Biochemist: How does a small protein cover greasy side chains that lie among charged groups and proline-rich loops? That is the problem posed by this RsiG-like domain-containing protein from Streptomycetaceae.

The target is: MGGVGPDAADLGPDDPAELRRLPLDRLRAIRAAAREEEADLSYLRRMLQGRIDILRAELTRRRDGEPPAPPRDAAPEEDDLVGRLSEILRDAPPRVRGSARHLTVRAPRARRYRELVPVVMASELTDLGAHDDAELADARARLVGYEQQLSGRRHAVQRVADAASSEIARRYREGEASVDDLLEGAAG

The starting minibinder, 66 residues long, is: MEEFILQHFIDNGFTEEQIVELYYRVLFKYEDTARDGKDKKAEDFYFFAANLLLKVAVKFKELEDQ

In silico complex, binder last:
Amino acid sequence: MGGVGPDAADLGPDDPAELRRLPLDRLRAIRAAAREEEADLSYLRRMLQGRIDILRAELTRRRDGEPPAPPRDAAPEEDDLVGRLSEILRDAPPRVRGSARHLTVRAPRARRYRELVPVVMASELTDLGAHDDAELADARARLVGYEQQLSGRRHAVQRVADAASSEIARRYREGEASVDDLLEGAAG
Amino acid sequence: MEEFILQHFIDNGFTEEQIVELYYRVLFKYEDTARDGKDKKAEDFYFFAANLLLKVAVKFKELEDQ
């Protein structure tokens, strides 16, 4: 509602008839913009899903009657923590399960989505021990709602990207789009 | 702990993107260890580290926007 629109009309049409009337350069620009936005949305969706899972796991732990954790007197030493985090950063980037097109996680590039990172990472979600069950359940519900909004936009963006890709592929397959594109690339 | 780690990232020239990437990697390790269920100490560490990095990334972003 407040952040991300439910369709992708601003990127371009997903109707094949409209796409057939566009020049190839416009189709490529639409495809590129849609793919960039899809990557940004995929990043945010994964952060939300991970945070939702953390909240679910904590609520399950509390429901099972586990005693409160002892005070954080046993927190790791600061230098040990730095060392372990540095090792994690040096490791190979994680892979996205079940999708080769998302081989590397990267921060959002579009300013609109970069500005959403603090919203997703809001500080009330950072100290689970400071919150009661109702507060955590409310936080989880808010994140689920936001994830649903981003998923809707992501679907719309995917449709635009796929439609543009299909029309580009159709033009090359049917011999409509090779000479002008090559001449423009060679001129540049 | 937050202030120490925040200052470490500043001193070593970390970007917000690197801190958020580290958060995602730690979260992924948490999910793996929680799913496996065999190493409670590692699971607790990754849970702690993920929450810490979230706090630090928010503070780091606020400083960069100044």
């Amino acid at each position: 509602m407040g952040g991300v629109g439910p369709d992708a009309a601003d990127l371009g049409p997903d109707d094949p008839a409209e796409l057939r009337r566009l020049p190839l350069d416009r189709l490529r620009a639409i495809r590129a913009a849609a793919r960039e936005e899809e990557a940004d949305l995929s990043y945010l969706r994964r952060m939300l899903q991970g945070r939702i899972d953390i909240l679910r796991a904590e609520l399950t732990r509390r429901r099972d009657g586990e005693p409160p954790a002892p005070p954080r007197d046993a927190a790791p030493e600061e230098d040990d923590l730095v060392g372990r985090l540095s090792e994690i950063l040096r490791d190979a980037p994680p892979r996205v399960r079940g999708s080769a097109r998302h081989l590397t996680v990267r921060a959002p590039r579009a300013r609109r989505y970069r500005e959403l990172v603090p919203v997703v990472m809001a500080s009330e979600l950072t100290d689970l021990g400071a919150h009661d069950d109702a507060e955590l359940a409310d936080a989880r519900a808010r994140l689920v709602g936001y994830e649903q909004q981003l998923s809707g936009r992501r679907h719309a963006v995917q449709r635009v990207a796929d439609a543009a890709s299909s029309e580009i592929a159709r033009r090359y397959r049917e011999g409509e789009a090779s000479v002008d594109d090559l001449l423009e690339g060679a001129a540049g | 702990m937050e202030e120490f780690i925040l200052q470490h990232f500043i001193d070593n020239g970390f970007t917000e993107e690197q801190i958020v990437e580290l958060y995602y990697r730690v979260l992924f390790k948490y999910e793996d260890t929680a799913r496996d269920g065999k190493d409670k100490k590692a699971e607790d560490f990754y849970f702690f580290a993920a929450n810490l990095l979230l706090k630090v990334a928010v503070k780091f972003k606020e400083l960069e926007d100044q």

Structural biologist: All structures here are computer models, and the effects on binding are predicted from them, not measured. Each design is compared with the best so far, the baseline.

Biochemist: Take F48Y, in the binder's third helix. Phe48 rests against the target's Ala75 and Pro76.

Structural biologist: This design is predicted to bind much more tightly and becomes the baseline. Tyr48 keeps target Pro76 and trades Ala75 for Pro70. Binder Asn51 also gains target Leu128, while binder Leu54 loses Leu125. Aromatic rings suit proline, and the longer tyrosine may span this loop better.

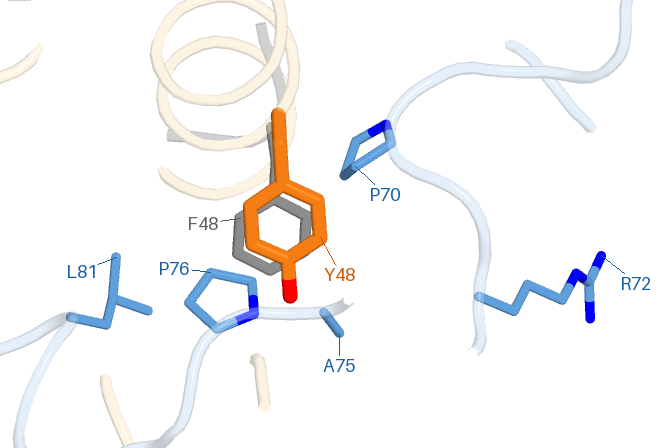
F48Y near target Pro70, Ala75 and Pro76, with the old side chain gray, the new one orange and target residues blue. These views use one predicted model apiece and draw its polar contacts as dashes; a bond that most other predictions lack is treated as absent in the text.

Biochemist: What about F47H next door? Phe47 lies against target Ile54, Ala57, Glu58 and Arg61.

Structural biologist: It scores below the baseline. His47 keeps only Ile54 of those partners and picks up target Pro70, which binder Tyr48 loses. The smaller, more polar ring probably covers the target helix less well, despite a new hydrogen bond from binder Asn51 to target Arg51.

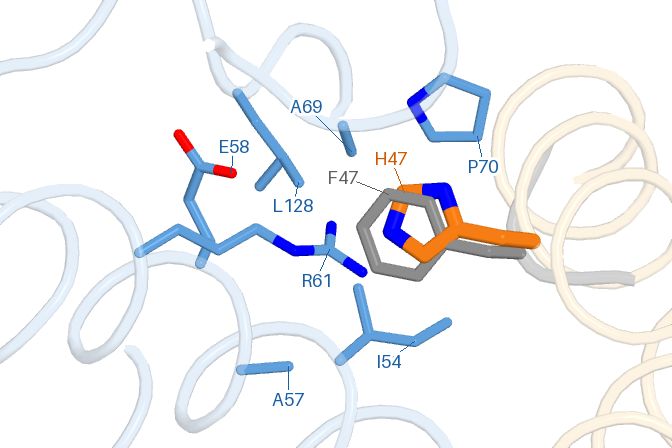
F47H with target Ile54, Ala57, Glu58, Arg61 and Pro70.

Biochemist: In the binder's second helix, Val26 touches target Ile88. What does V26M do?

Structural biologist: It is predicted to impair binding severely. No reliable bound arrangement emerges, so the new contacts are unknown. Perhaps a space suited to compact valine cannot hold a long methionine.

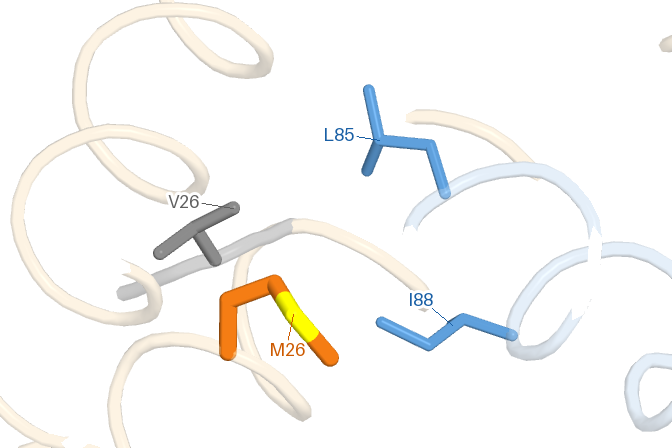
V26M with target Leu85 and Ile88.

Biochemist: Binder Lys29 also touches Ile88, and forms a salt bridge with target Asp91. How does K29Y fare?

Structural biologist: It scores far below the baseline. Tyr29 still meets Ile88, but a neutral ring cannot replace the charge pair. That loss probably matters, though contacts with target Met121, Val105 and Pro70 also disappear elsewhere.

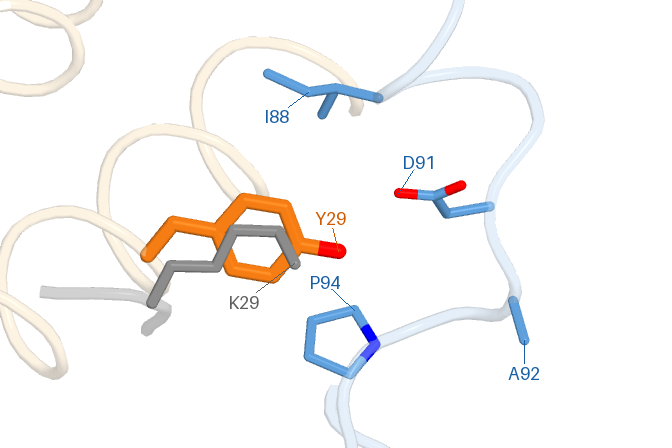
K29Y with target Ile88 and Asp91.

Biochemist: And F45E? Phe45, in the third helix, sits among target Pro76, Leu81 and Arg84.

Structural biologist: The design is predicted to bind much more weakly, and its placement on the target is uncertain. Glutamate could in principle pair with arginine, but here it likely removes a useful nonpolar surface and puts a charge where shedding water is costly.

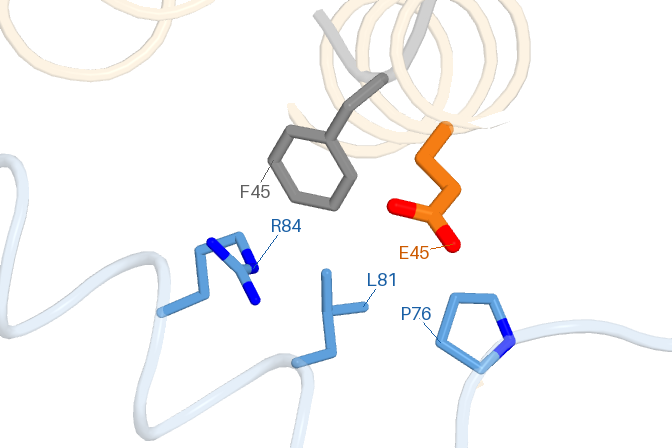
F45E with target Pro76, Leu81 and Arg84.

Biochemist: Its neighbor Asp44 contacts target Ala69. What happens with D44I?

Structural biologist: It scores about level with the baseline and is not kept. Ile44 only grazes target Ala74. A greasier side chain presumably gains little without a surface to bury itself against.

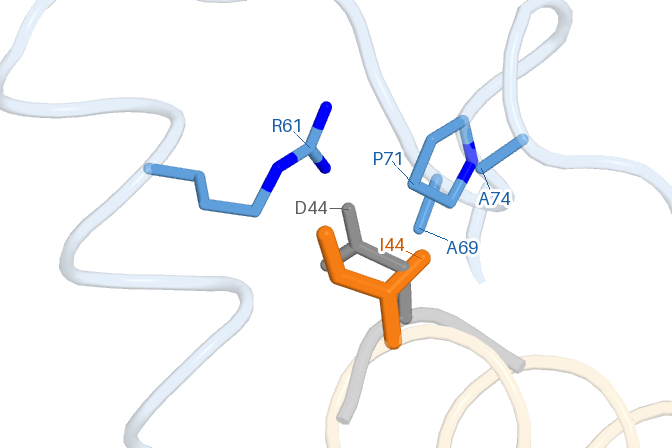
D44I with target Ala69, Pro71 and Ala74.

Biochemist: In the first helix, Phe4 leans on target Glu78 and Val82. What does the hydroxyl of F4Y do?

Structural biologist: The mutation is predicted to diminish binding. Tyr4 keeps both partners and adds a hydrogen bond to target Asp79, but contacts around target Met121 rearrange and binder Tyr48 loses Pro70. The new bond must compete with water and may not repay those changes.

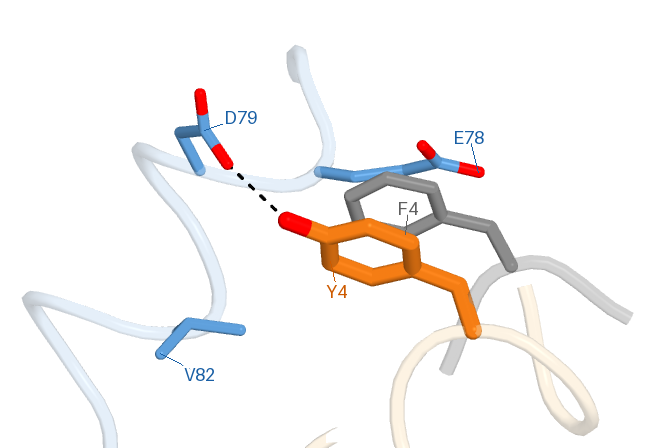
F4Y with target Glu78, Asp79 and Val82.

Biochemist: Back at binder Tyr48, which lies against target Pro70 and Pro76, what about Y48A?

Structural biologist: That scores far below the baseline. Ala48 loses both prolines and merely brushes target Arg72. Together, the three residues seen here suggest that the loop needs a ring to lie against, with tyrosine fitting best.

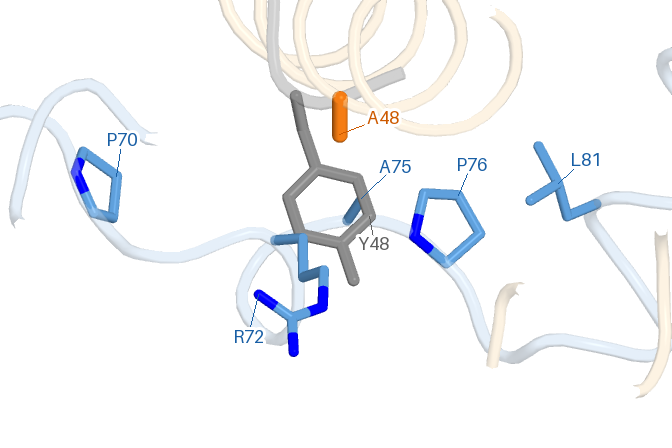
Y48A with target Pro70, Arg72 and Pro76.

Biochemist: Arg25, in the second helix, hydrogen-bonds to the backbone of target Ile88, Leu89 and Asp91, and nestles against the first two. How does R25L compare?

Structural biologist: It is predicted to bind more weakly. Leu25 finds nonpolar contacts with target Ile88, Ala92 and Val105, but its side chain cannot donate hydrogen bonds. Arginine probably suits the free carbonyl oxygens where this target helix ends.

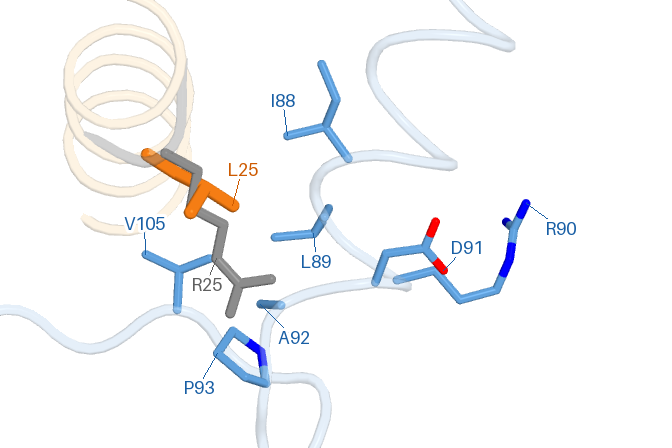
R25L with target Ile88, Leu89, Asp91, Ala92 and Val105.

Biochemist: Farther along that binder helix, Arg35 has no consistent target partner in the baseline. And R35W?

Structural biologist: Binding is predicted to be greatly impaired. Trp35 finds no lasting partner either, while binder Val20 and Tyr23 lose target Met121, and Tyr48 loses Pro70. The effect may be indirect, as the local contacts do not explain it.

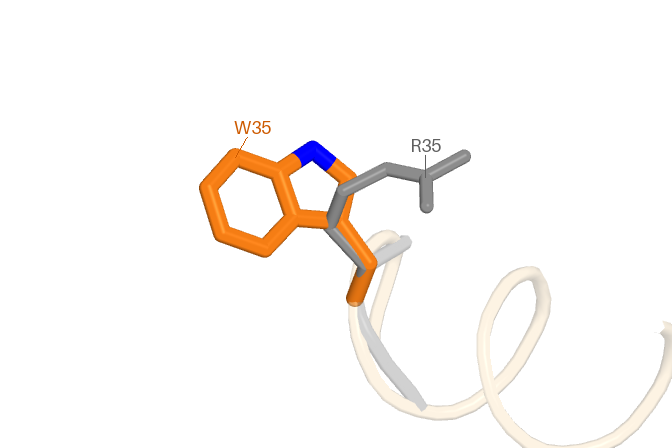
R35W, with the old binder laid onto the new pose and no target residue near enough to draw.

Biochemist: Leu52, in the third helix, only just reaches target Leu81. What comes of L52Y?

Structural biologist: The design scores far below the baseline, with no trustworthy model of the complex. Such a light contact hardly accounts for that. Tyrosine might crowd the interface or disturb the packing of the binder's own helices.

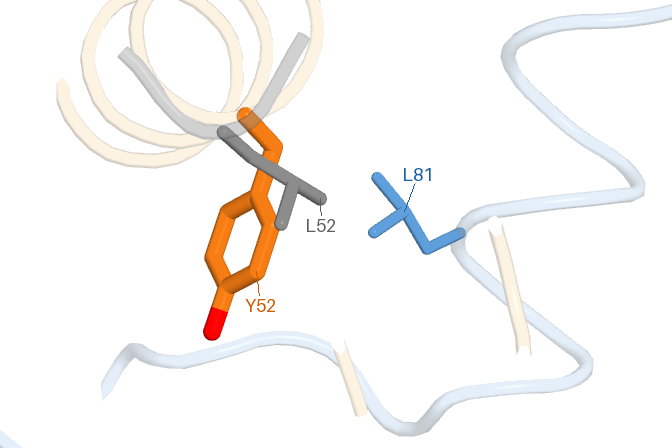
L52Y with target Leu81.

Biochemist: Tyr30, in the second helix, covers target Asp53 and Ile54. What if it carries a positive charge, as in Y30K?

Structural biologist: That is predicted to diminish binding. Lys30 leaves Ile54 and scarcely meets Asp53, forming no salt bridge. The ring's broad surface seems more useful than an opposite charge that is merely nearby.

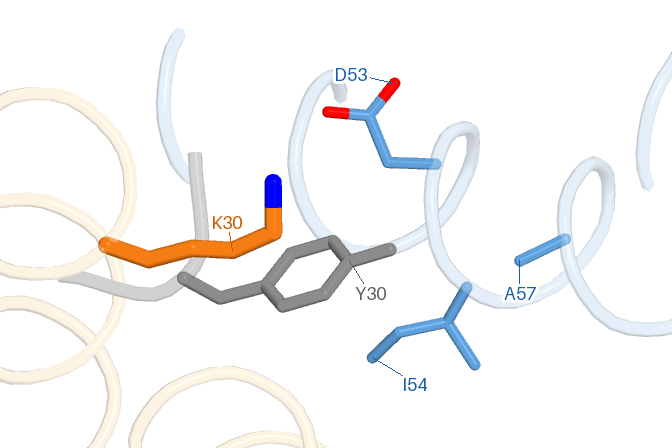
Y30K with target Asp53, Ile54 and Ala57.

Biochemist: Return to binder Phe45, against target Pro76, Leu81 and Arg84. How about F45W?

Structural biologist: It is predicted to bind far more weakly. Trp45 keeps those partners and adds target Leu85 and Ile88, but the binder shifts, losing contacts with target Met121 and Gly50. The larger ring may wedge it out of position. With the glutamate result, this suggests that both size and nonpolar character matter.

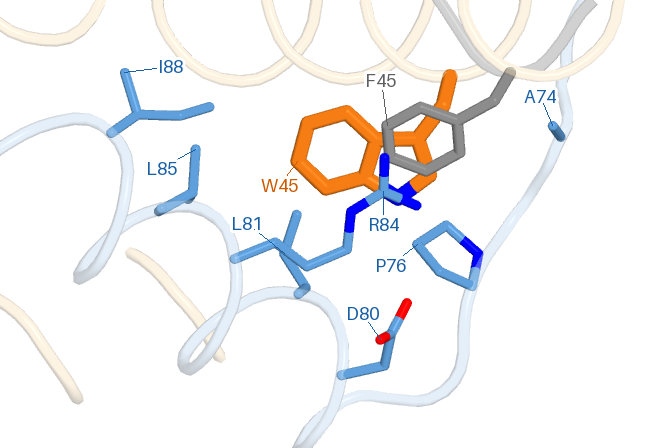
F45W with target Pro76, Leu81, Arg84, Leu85 and Ile88.

Biochemist: Tyr24, in the second helix, contacts target Tyr43, Arg46, Met47 and Val105. What does Y24K do?

Structural biologist: It scores far below the baseline, and the binder cannot be placed with any certainty. A long, positive side chain may be poorly tolerated among nonpolar groups and close to target Arg46.

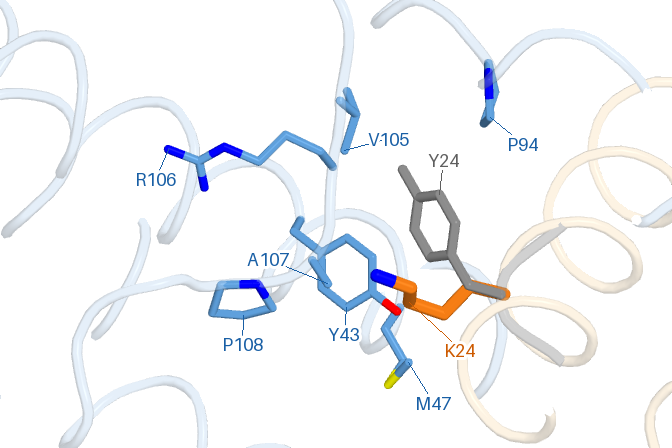
Y24K, laid onto the earlier design's pose, with target Tyr43, Met47 and Val105.

Biochemist: And Y24A, which cuts that same tyrosine, with the same partners, down to a methyl group?

Structural biologist: It is predicted to boost binding greatly and becomes the baseline. Ala24 touches only target Tyr43, but binder Phe28 now meets target Met47 and gains a backbone hydrogen bond with target Arg46. Removing bulk probably lets this helix settle against the target, which a long, charged lysine would not allow.

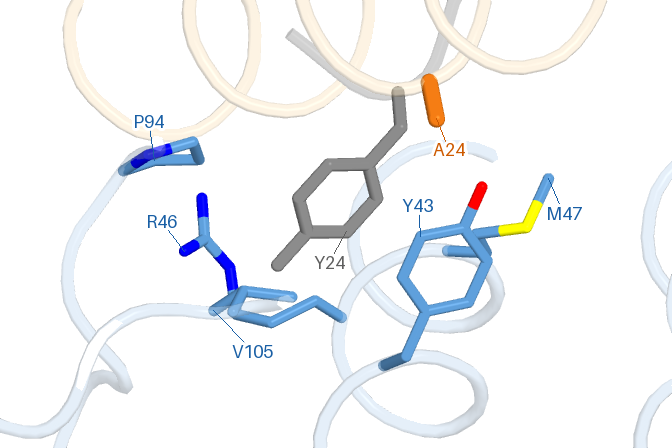
Y24A with target Tyr43, Arg46, Met47 and Val105.

Biochemist: Which design comes out best overall?

Structural biologist: The one carrying F48Y and Y24A, which is predicted to bind much more tightly than the start, with a confidently modelled interface.

Its sequence is: MEEFILQHFIDNGFTEEQIVELYARVLFKYEDTARDGKDKKAEDFYFYAANLLLKVAVKFKELEDQ

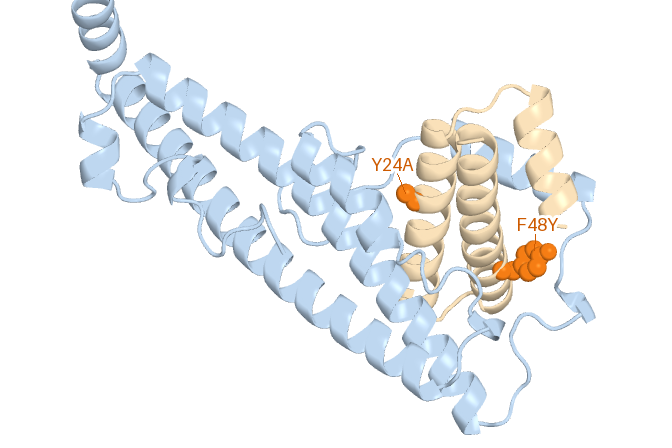
The whole final complex, with the target pale blue, the binder pale orange and the side chains of binder Ala24 and Tyr48 as orange spheres.

Biochemist: So what does this target want from a binder?

Structural biologist: The predictions favor fitted aromatic rings on the binder: Tyr48 on the target's proline loop, Phe45 against Leu81, Phe47 and Tyr30 around Ile54, and Phe4 by Val82. They favor small side chains at binder Ala24, beside target Tyr43, and Val26, against Ile88. Near the end of the target helix bearing Ile88, they favor binder Arg25 for backbone hydrogen bonds and Lys29 for pairing with target Asp91.

They argue against larger side chains at binder positions 26, 45 and 52, tryptophan at 35, lysine at 24 or 30, and glutamate at 45. An added contact or hydrogen bond appears to help only when the rest of the interface stays well seated.